# Mutating a minibinder against a DUF3572 family protein

The target is a DUF3572 family protein from Rhodospirillales, possibly a single domain of it: MPPKIPKLGREGAETLALHAVSVIVADDELLTQFMSFTGSGADELRTRITDPDFLGAVLDFVLESDITVEKVAQAAGVALETILIARSQLPGMQVDWTP

The starting binder has 90 residues: MSEARREAYLLVKILGQYALEKGSREAKEALKAAVEAFIEARDTEEFLGEIRKLSEELKEQIREGIRFGERIYPGSPEFRRLKERVRRVV

Predicted starting complex, target first:
Amino acid sequence: MPPKIPKLGREGAETLALHAVSVIVADDELLTQFMSFTGSGADELRTRITDPDFLGAVLDFVLESDITVEKVAQAAGVALETILIARSQLPGMQVDWTP
Amino acid sequence: MSEARREAYLLVKILGQYALEKGSREAKEALKAAVEAFIEARDTEEFLGEIRKLSEELKEQIREGIRFGERIYPGSPEFRRLKERVRRVV
Repeated sequence: MPPKIPKLGREGAETLALHAVSVIVADDELLTQFMSFTGSGADELRTRITDPDFLGAVLDFVLESDITVEKVAQAAGVALETILIARSQLPGMQVDWTP
Repeated sequence: MSEARREAYLLVKILGQYALEKGSREAKEALKAAVEAFIEARDTEEFLGEIRKLSEELKEQIREGIRFGERIYPGSPEFRRLKERVRRVV
């Protein structure tokens, strides 16, 4: 299986973030942590995944933990650095998400 | 991961890998629809019920994703079972 470093643009970054949502939702512990991180409820997930700003926040959450980064990279079949690249392609500046 | 949604998750994973490989808006939209269904569903049967409701355009992308999955999961019994179930709704 070849390494998956796709030519990311906005579409590829959104695709990776959508994939990350599925990884989070499939893991009860991650889902709980994510909802605390974003202040979001489960109902908001299905409406917010159309919003590129929210998808950026998904990747911000993923990037908070090496374990979560590894889970997402493994599920998507991409290199770990691809997640950092994807974050950079999505709106919602990372500075705004840092406390 | 919930056993009740295991096959649903496998489809979403395949569609995500497919959409990343293809890089098209259509493939991304199919992934988005599958993720929405996955969030709502409590088991694979409910998930497939939502997939059944999708437009023909999105179903075509899901069929393309299944063909892609044949190359990633050759000989997988879980994938073979998934294919059979998805074919009934797309």

The site centers on a target helix spanning Glu11 to Ala26, flanked by target Leu45 to Thr50 on one side and target Ala75 to Val78 on the other. The binder meets it mainly with its first two helices. Every structure and every effect on binding described here comes from calculation, with no experiment behind it.

Each candidate is made from and compared with the parent, the best design so far. Residues belong to the binder unless marked as the target's.

## Along the central target helix

What happens on changing Lys28 to Arg in the second helix?

The candidate comes out ahead in the prediction and becomes the parent. Both residues form salt bridges with target Glu11 and Glu14. Arginine gives up packing against target Thr15, while Lys32 gains target Ile49. The broader guanidinium group may pair better with the glutamates.

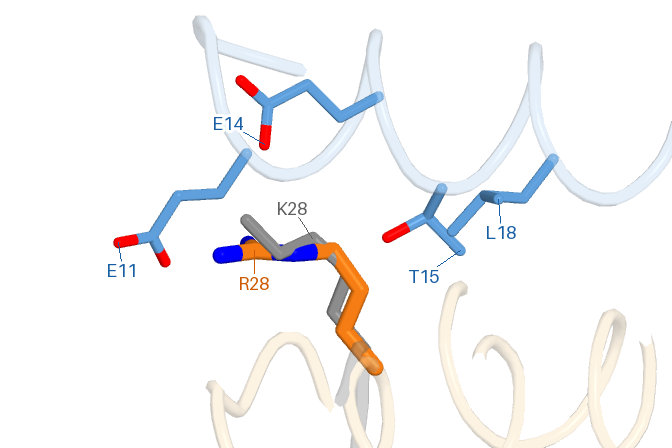
Lys28 (gray) to Arg (orange), with target Glu11, Glu14, Thr15 and Leu18 in blue. The close-ups each come from a single predicted structure, whose polar contacts are dashed; some don't hold up in repeat predictions, and the text doesn't count them.

How does Leu31 to Phe, a turn farther along, fare?

It is strongly disfavored by the calculation. Leucine rests on target Leu18, and the ring adds target Thr15 and His19. Although Ile39 also gains contacts, Leu20, Lys32 and Val35 lose target Leu16, Ile49 and Val21, respectively. In this parent, the ring seems to fit at its neighbors' expense.

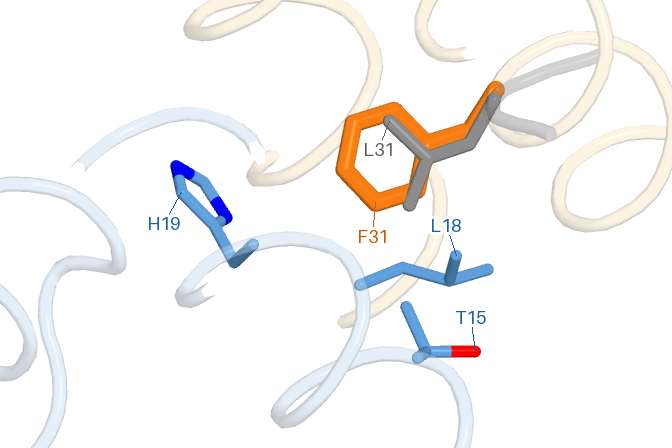
Leu31 to Phe, with target Thr15, Leu18 and His19.

What comes of combining Tyr9 to Leu, Lys13 to Leu, Gly16 to Ser and Glu36 to Tyr?

The candidate falls far behind in the prediction and cannot be placed reliably on the target. In the parent, Tyr9 meets target Ser22 and Ala26, Lys13 meets target Ala75, and Glu36 meets target Ile49. Gly16 grazes target Thr15 and His19, so serine might crowd them, but no single mutation can be blamed.

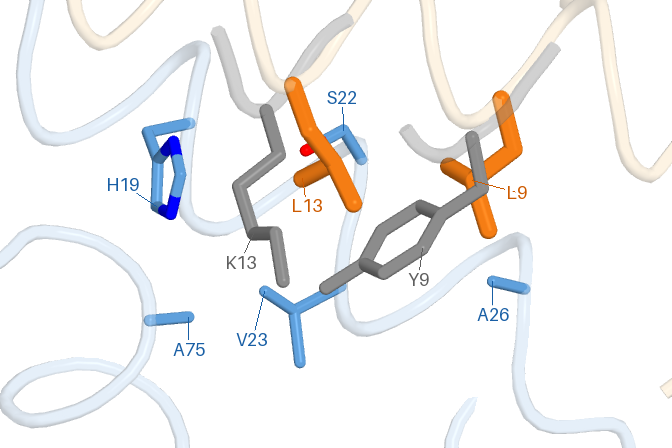
Tyr9 to Leu and Lys13 to Leu, with target His19, Ser22, Ala26 and Ala75.

What is the effect of Ala19 to Leu in the first helix?

The calculation disfavors it heavily. Alanine only brushes target Thr15, and leucine finds no lasting partner. The extra bulk may disturb how the helices sit, though the contacts do not show this.

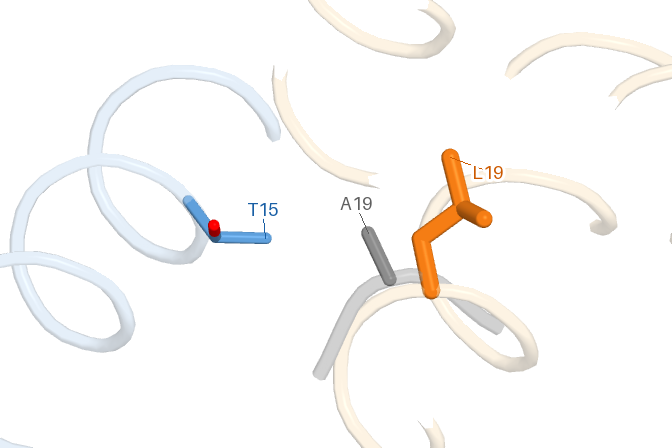
Ala19 to Leu, beside target Thr15.

## The flanks of the site

Where does Lys13 to Gln, also in the first helix, leave the design?

It comes out far ahead in the prediction, and Gln13 is carried forward. Lysine lies against target Ala75, whereas glutamine only skims target His19 and Ala75. No added packing explains the gain; removing a positive charge from a partly sheltered spot is one possible reason.

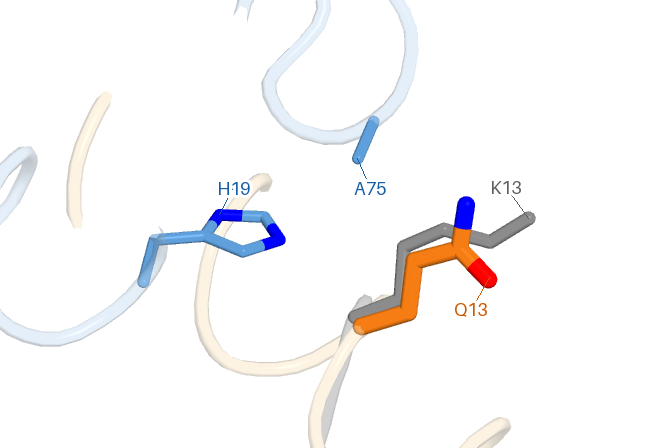
Lys13 to Gln, with target His19 and Ala75.

How does the second helix respond to Ile39 to Tyr?

This candidate is disfavored by the calculation. Tyrosine keeps isoleucine's contacts with target Val25 and Leu45 and adds target Ala42 and Arg46, while Gln13 gains hydrogen bonds to target His19 and Ser22. However, Tyr9 loses target Ser22 and Glu36 loses target Arg46, suggesting that the ring shifts the binder unhelpfully.

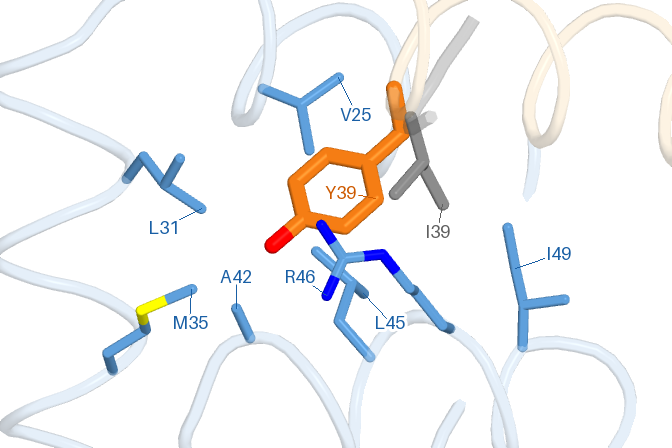
Ile39 to Tyr, with target Val25, Ala42, Leu45 and Arg46.

And Tyr9 to Lys, early in the first helix?

The prediction puts it far behind. Tyrosine covers target Ser22, Val23 and Ala26, of which lysine keeps only the alanine, and Lys32 leaves target Leu18. A thin, charged chain probably covers this uncharged patch less well than a ring.

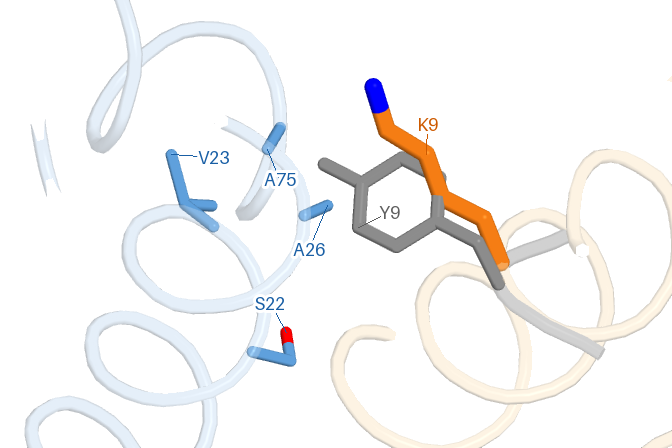
Tyr9 to Lys, with target Ser22, Val23 and Ala26.

## Around target Thr15

What does Leu31 to Trp do?

It is sharply disfavored by the calculation. Leucine sits against target Thr15 and Leu18, while the tryptophan candidate yields no trustworthy complex. The indole may be too large for this position.

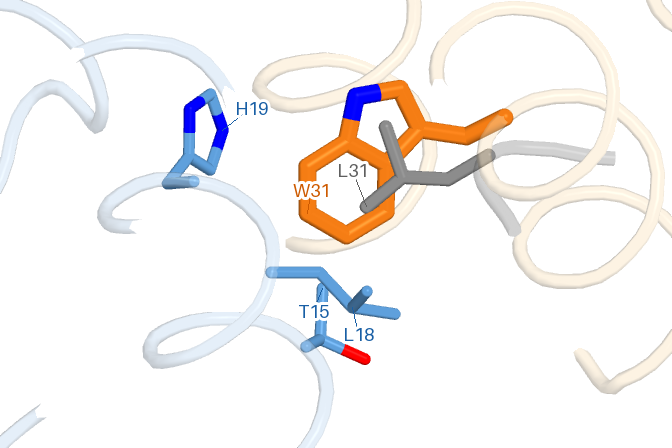
Leu31 to Trp, with target Thr15, Leu18 and His19.

How does Arg28 to Thr compare with the parent?

The two are about level in the prediction, and Arg28 stays. Threonine forfeits the salt bridges to target Glu11 and Glu14 but keeps contact with target Thr15 and hydrogen-bonds to it. The short polar contact apparently compensates.

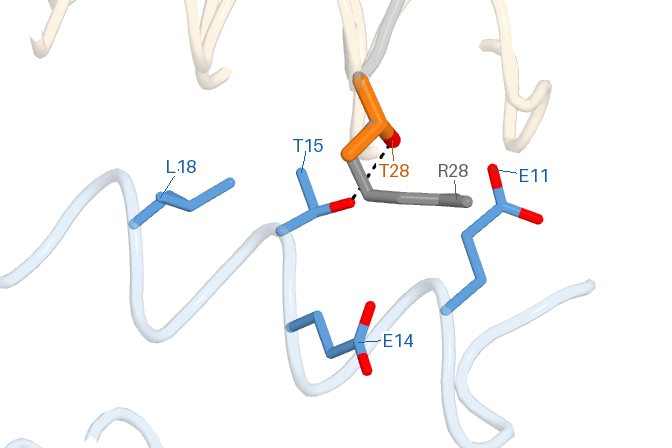
Arg28 to Thr, with target Glu11, Glu14 and Thr15.

What follows from Ala19 to Tyr?

The candidate lands far behind in the prediction. Tyrosine presses on target Thr15, which alanine hardly reaches, but Leu20 and Arg28 both lose that residue, and Leu20 also loses target Leu16. Together with the leucine result, this suggests that position 19 has little spare room.

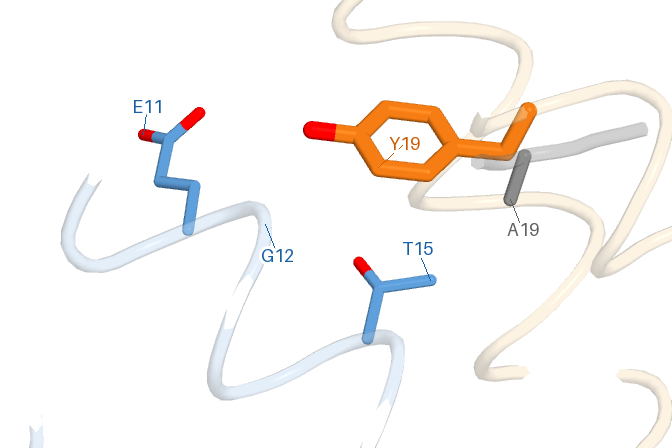
Ala19 to Tyr, with target Glu11, Gly12 and Thr15.

How do Gln13 to Glu, Leu20 to Met, Arg28 to Tyr and Ile72 to Val fare together?

The set is disfavored by the calculation. Glu13 retains the faint contact with target His19 and Ala75, and Met20 keeps target Thr15 and Leu16. Tyr28 trades salt bridges for packing against target Glu14, Thr15 and Leu18, while position 72, in the fourth helix, stays off the interface. Returning a charge to position 13 could be costly, but that effect is not isolated.

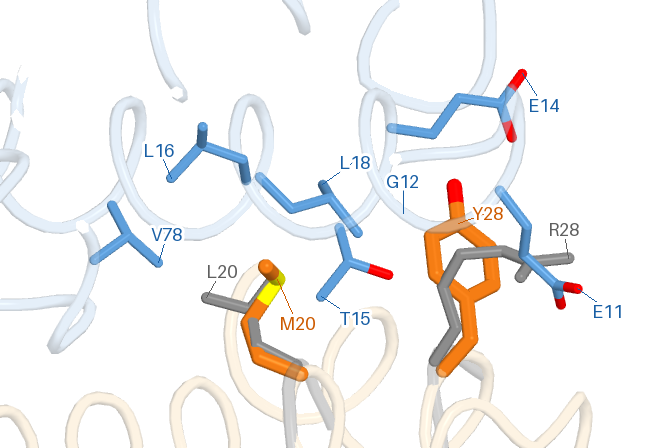
Leu20 to Met and Arg28 to Tyr, with target Glu14, Thr15, Leu16 and Leu18.

## Toward target Ile49 and Ala76

What results from Met1 to Ile, Gln17 to Val, Val35 to Tyr and Ile39 to Ser?

This candidate comes out far behind in the prediction. Ile1 adds a backbone hydrogen bond with target Ala26, and Tyr35 reaches beyond valine's partners, target Val21 and Ile49, to hydrogen-bond with the backbone of target Leu45. Against that, Ser39 abandons target Val25 and Leu45, and Val17 and Arg5 lack the parent's hydrogen bonds to the target backbone at Ala75 and Val25, respectively. The losses plausibly outweigh the gains.

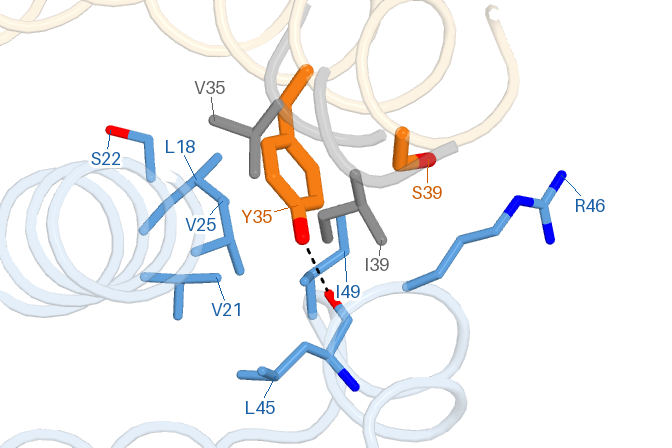
Val35 to Tyr and Ile39 to Ser, with target Val21, Val25, Leu45 and Ile49.

What about Leu20 to Arg, late in the first helix?

The calculation has no clear preference, so Leu20 remains. Arginine leaves target Thr15 and Leu16 to lie against target Val78 and hydrogen-bond to the backbone of target Ala76, a residue that Gln17 loses. It looks like an even exchange.

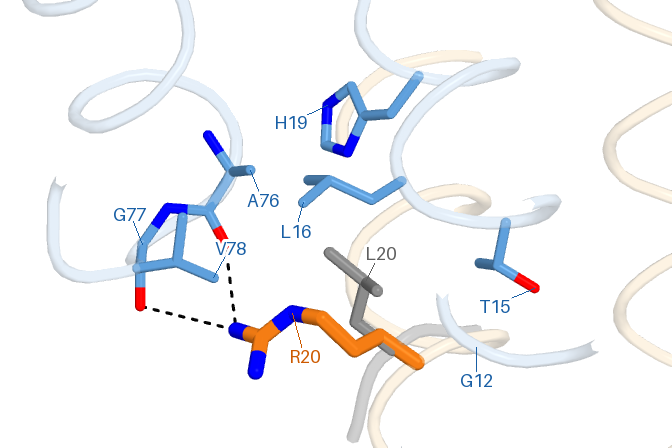
Leu20 to Arg, with target Thr15, Leu16, Ala76 and Val78.

What happens when Leu31 to Phe accompanies Lys32 to Leu, Ala37 to Leu and Pro74 to Lys?

The combination is favored by the calculation and becomes the parent. Phe31 keeps target Thr15 and Leu18 and adds target His19. Leu32 extends lysine's contact with target Leu18 to target Ile49 and Thr50, Leu37 grazes target Arg46, and loop position 74 has no stable partner. Val35 moves from target Val21 to target Leu18, Tyr9 loses target Ser22, and Arg28 loses its salt bridge to target Glu11.

Since Phe31 alone is strongly disfavored in an earlier parent, its value appears to depend on context. Nonpolar packing by Leu32 is a plausible contributor, but the credit cannot be divided.

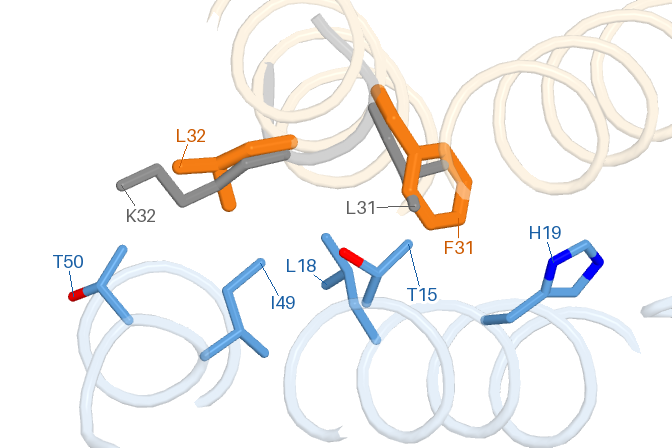
Leu31 to Phe and Lys32 to Leu, with target Leu18, His19, Ile49 and Thr50.

## The face of the central helix

How does Gly16 to Glu, midway along the first helix, turn out?

It falls far behind in the prediction, with no dependable bound arrangement. Glycine lies just within reach of target Thr15 and His19, probably leaving too little space for a long, charged side chain.

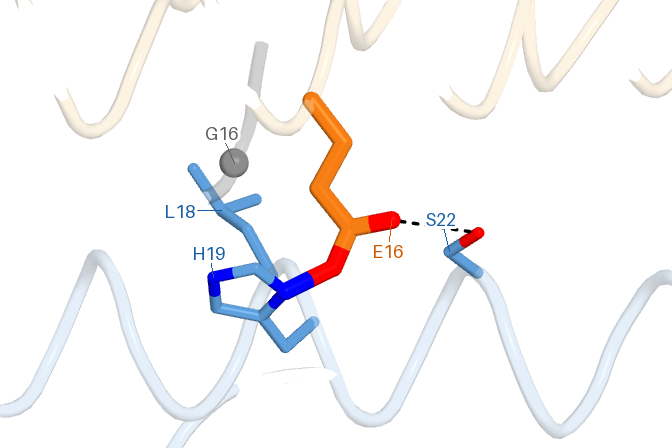
Gly16 to Glu, with target Leu18, His19 and Ser22.

What does Tyr9 to Phe change?

The prediction is essentially unmoved, and Tyr9 is kept. Phenylalanine retains target Val23 and Ala26 and adds target Ser22, while Leu20 loses target Leu16 and Val35 loses target Ile49. The ring seems to matter more than the hydroxyl.

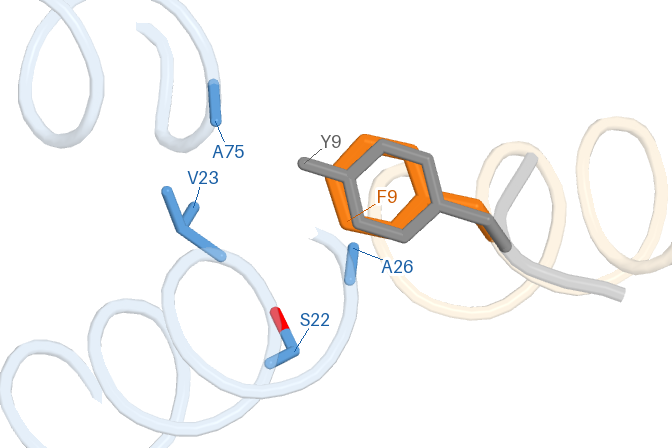
Tyr9 to Phe, with target Ser22, Val23 and Ala26.

Where does Arg28 to His stand?

It roughly ties with the parent in the calculation and is not adopted. Arginine now merely rests against target Glu11; histidine instead touches and hydrogen-bonds to target Thr15, as threonine does, and Ile39 loses target Ile49. This position appears to accept several polar arrangements.

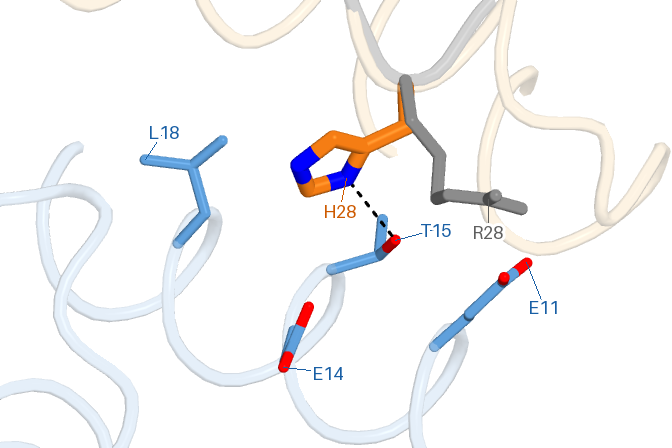
Arg28 to His, with target Glu11, Glu14 and Thr15.

## The whole interface

The best design, far ahead of the start in the prediction, carries Lys13 to Gln, Lys28 to Arg, Leu31 to Phe, Lys32 to Leu, Ala37 to Leu and Pro74 to Lys: MSEARREAYLLVQILGQYALEKGSREAREAFLAAVELFIEARDTEEFLGEIRKLSEELKEQIREGIRFGERIYKGSPEFRRLKERVRRVV

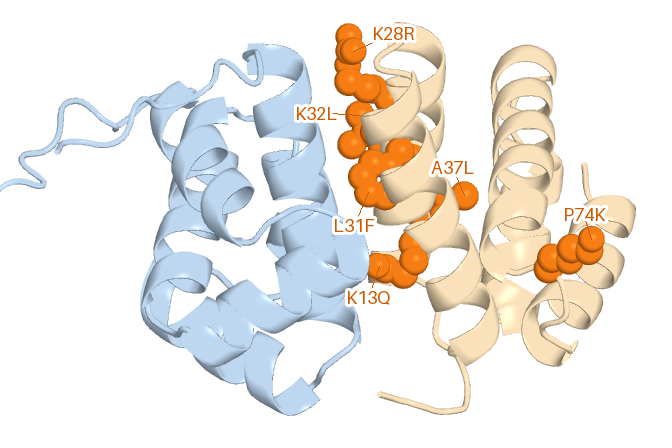
The final complex, with the target pale blue, the binder pale orange and side chains that differ from the start as orange spheres.

The predictions favor a nonpolar second-helix face, here Phe31, Leu32, Val35, Phe38 and Ile39, over target Leu18, Val25, Leu45 and Ile49. On the first helix they favor an aromatic ring at position 9, neutral glutamine over lysine at 13, and very small residues at 16 and 19. Arg5 and Gln17 supply modelled hydrogen bonds to the target backbone, though neither is tested alone. There is more freedom at position 20, which takes leucine or arginine, and at 28, which takes arginine, threonine or histidine.

The calculations argue against lysine at 9, glutamate at 16, bulk at 19, tyrosine at 39 and tryptophan at 31, where even phenylalanine comes out ahead only alongside other mutations. On this target, a larger side chain that gains contacts of its own often costs its neighbors theirs.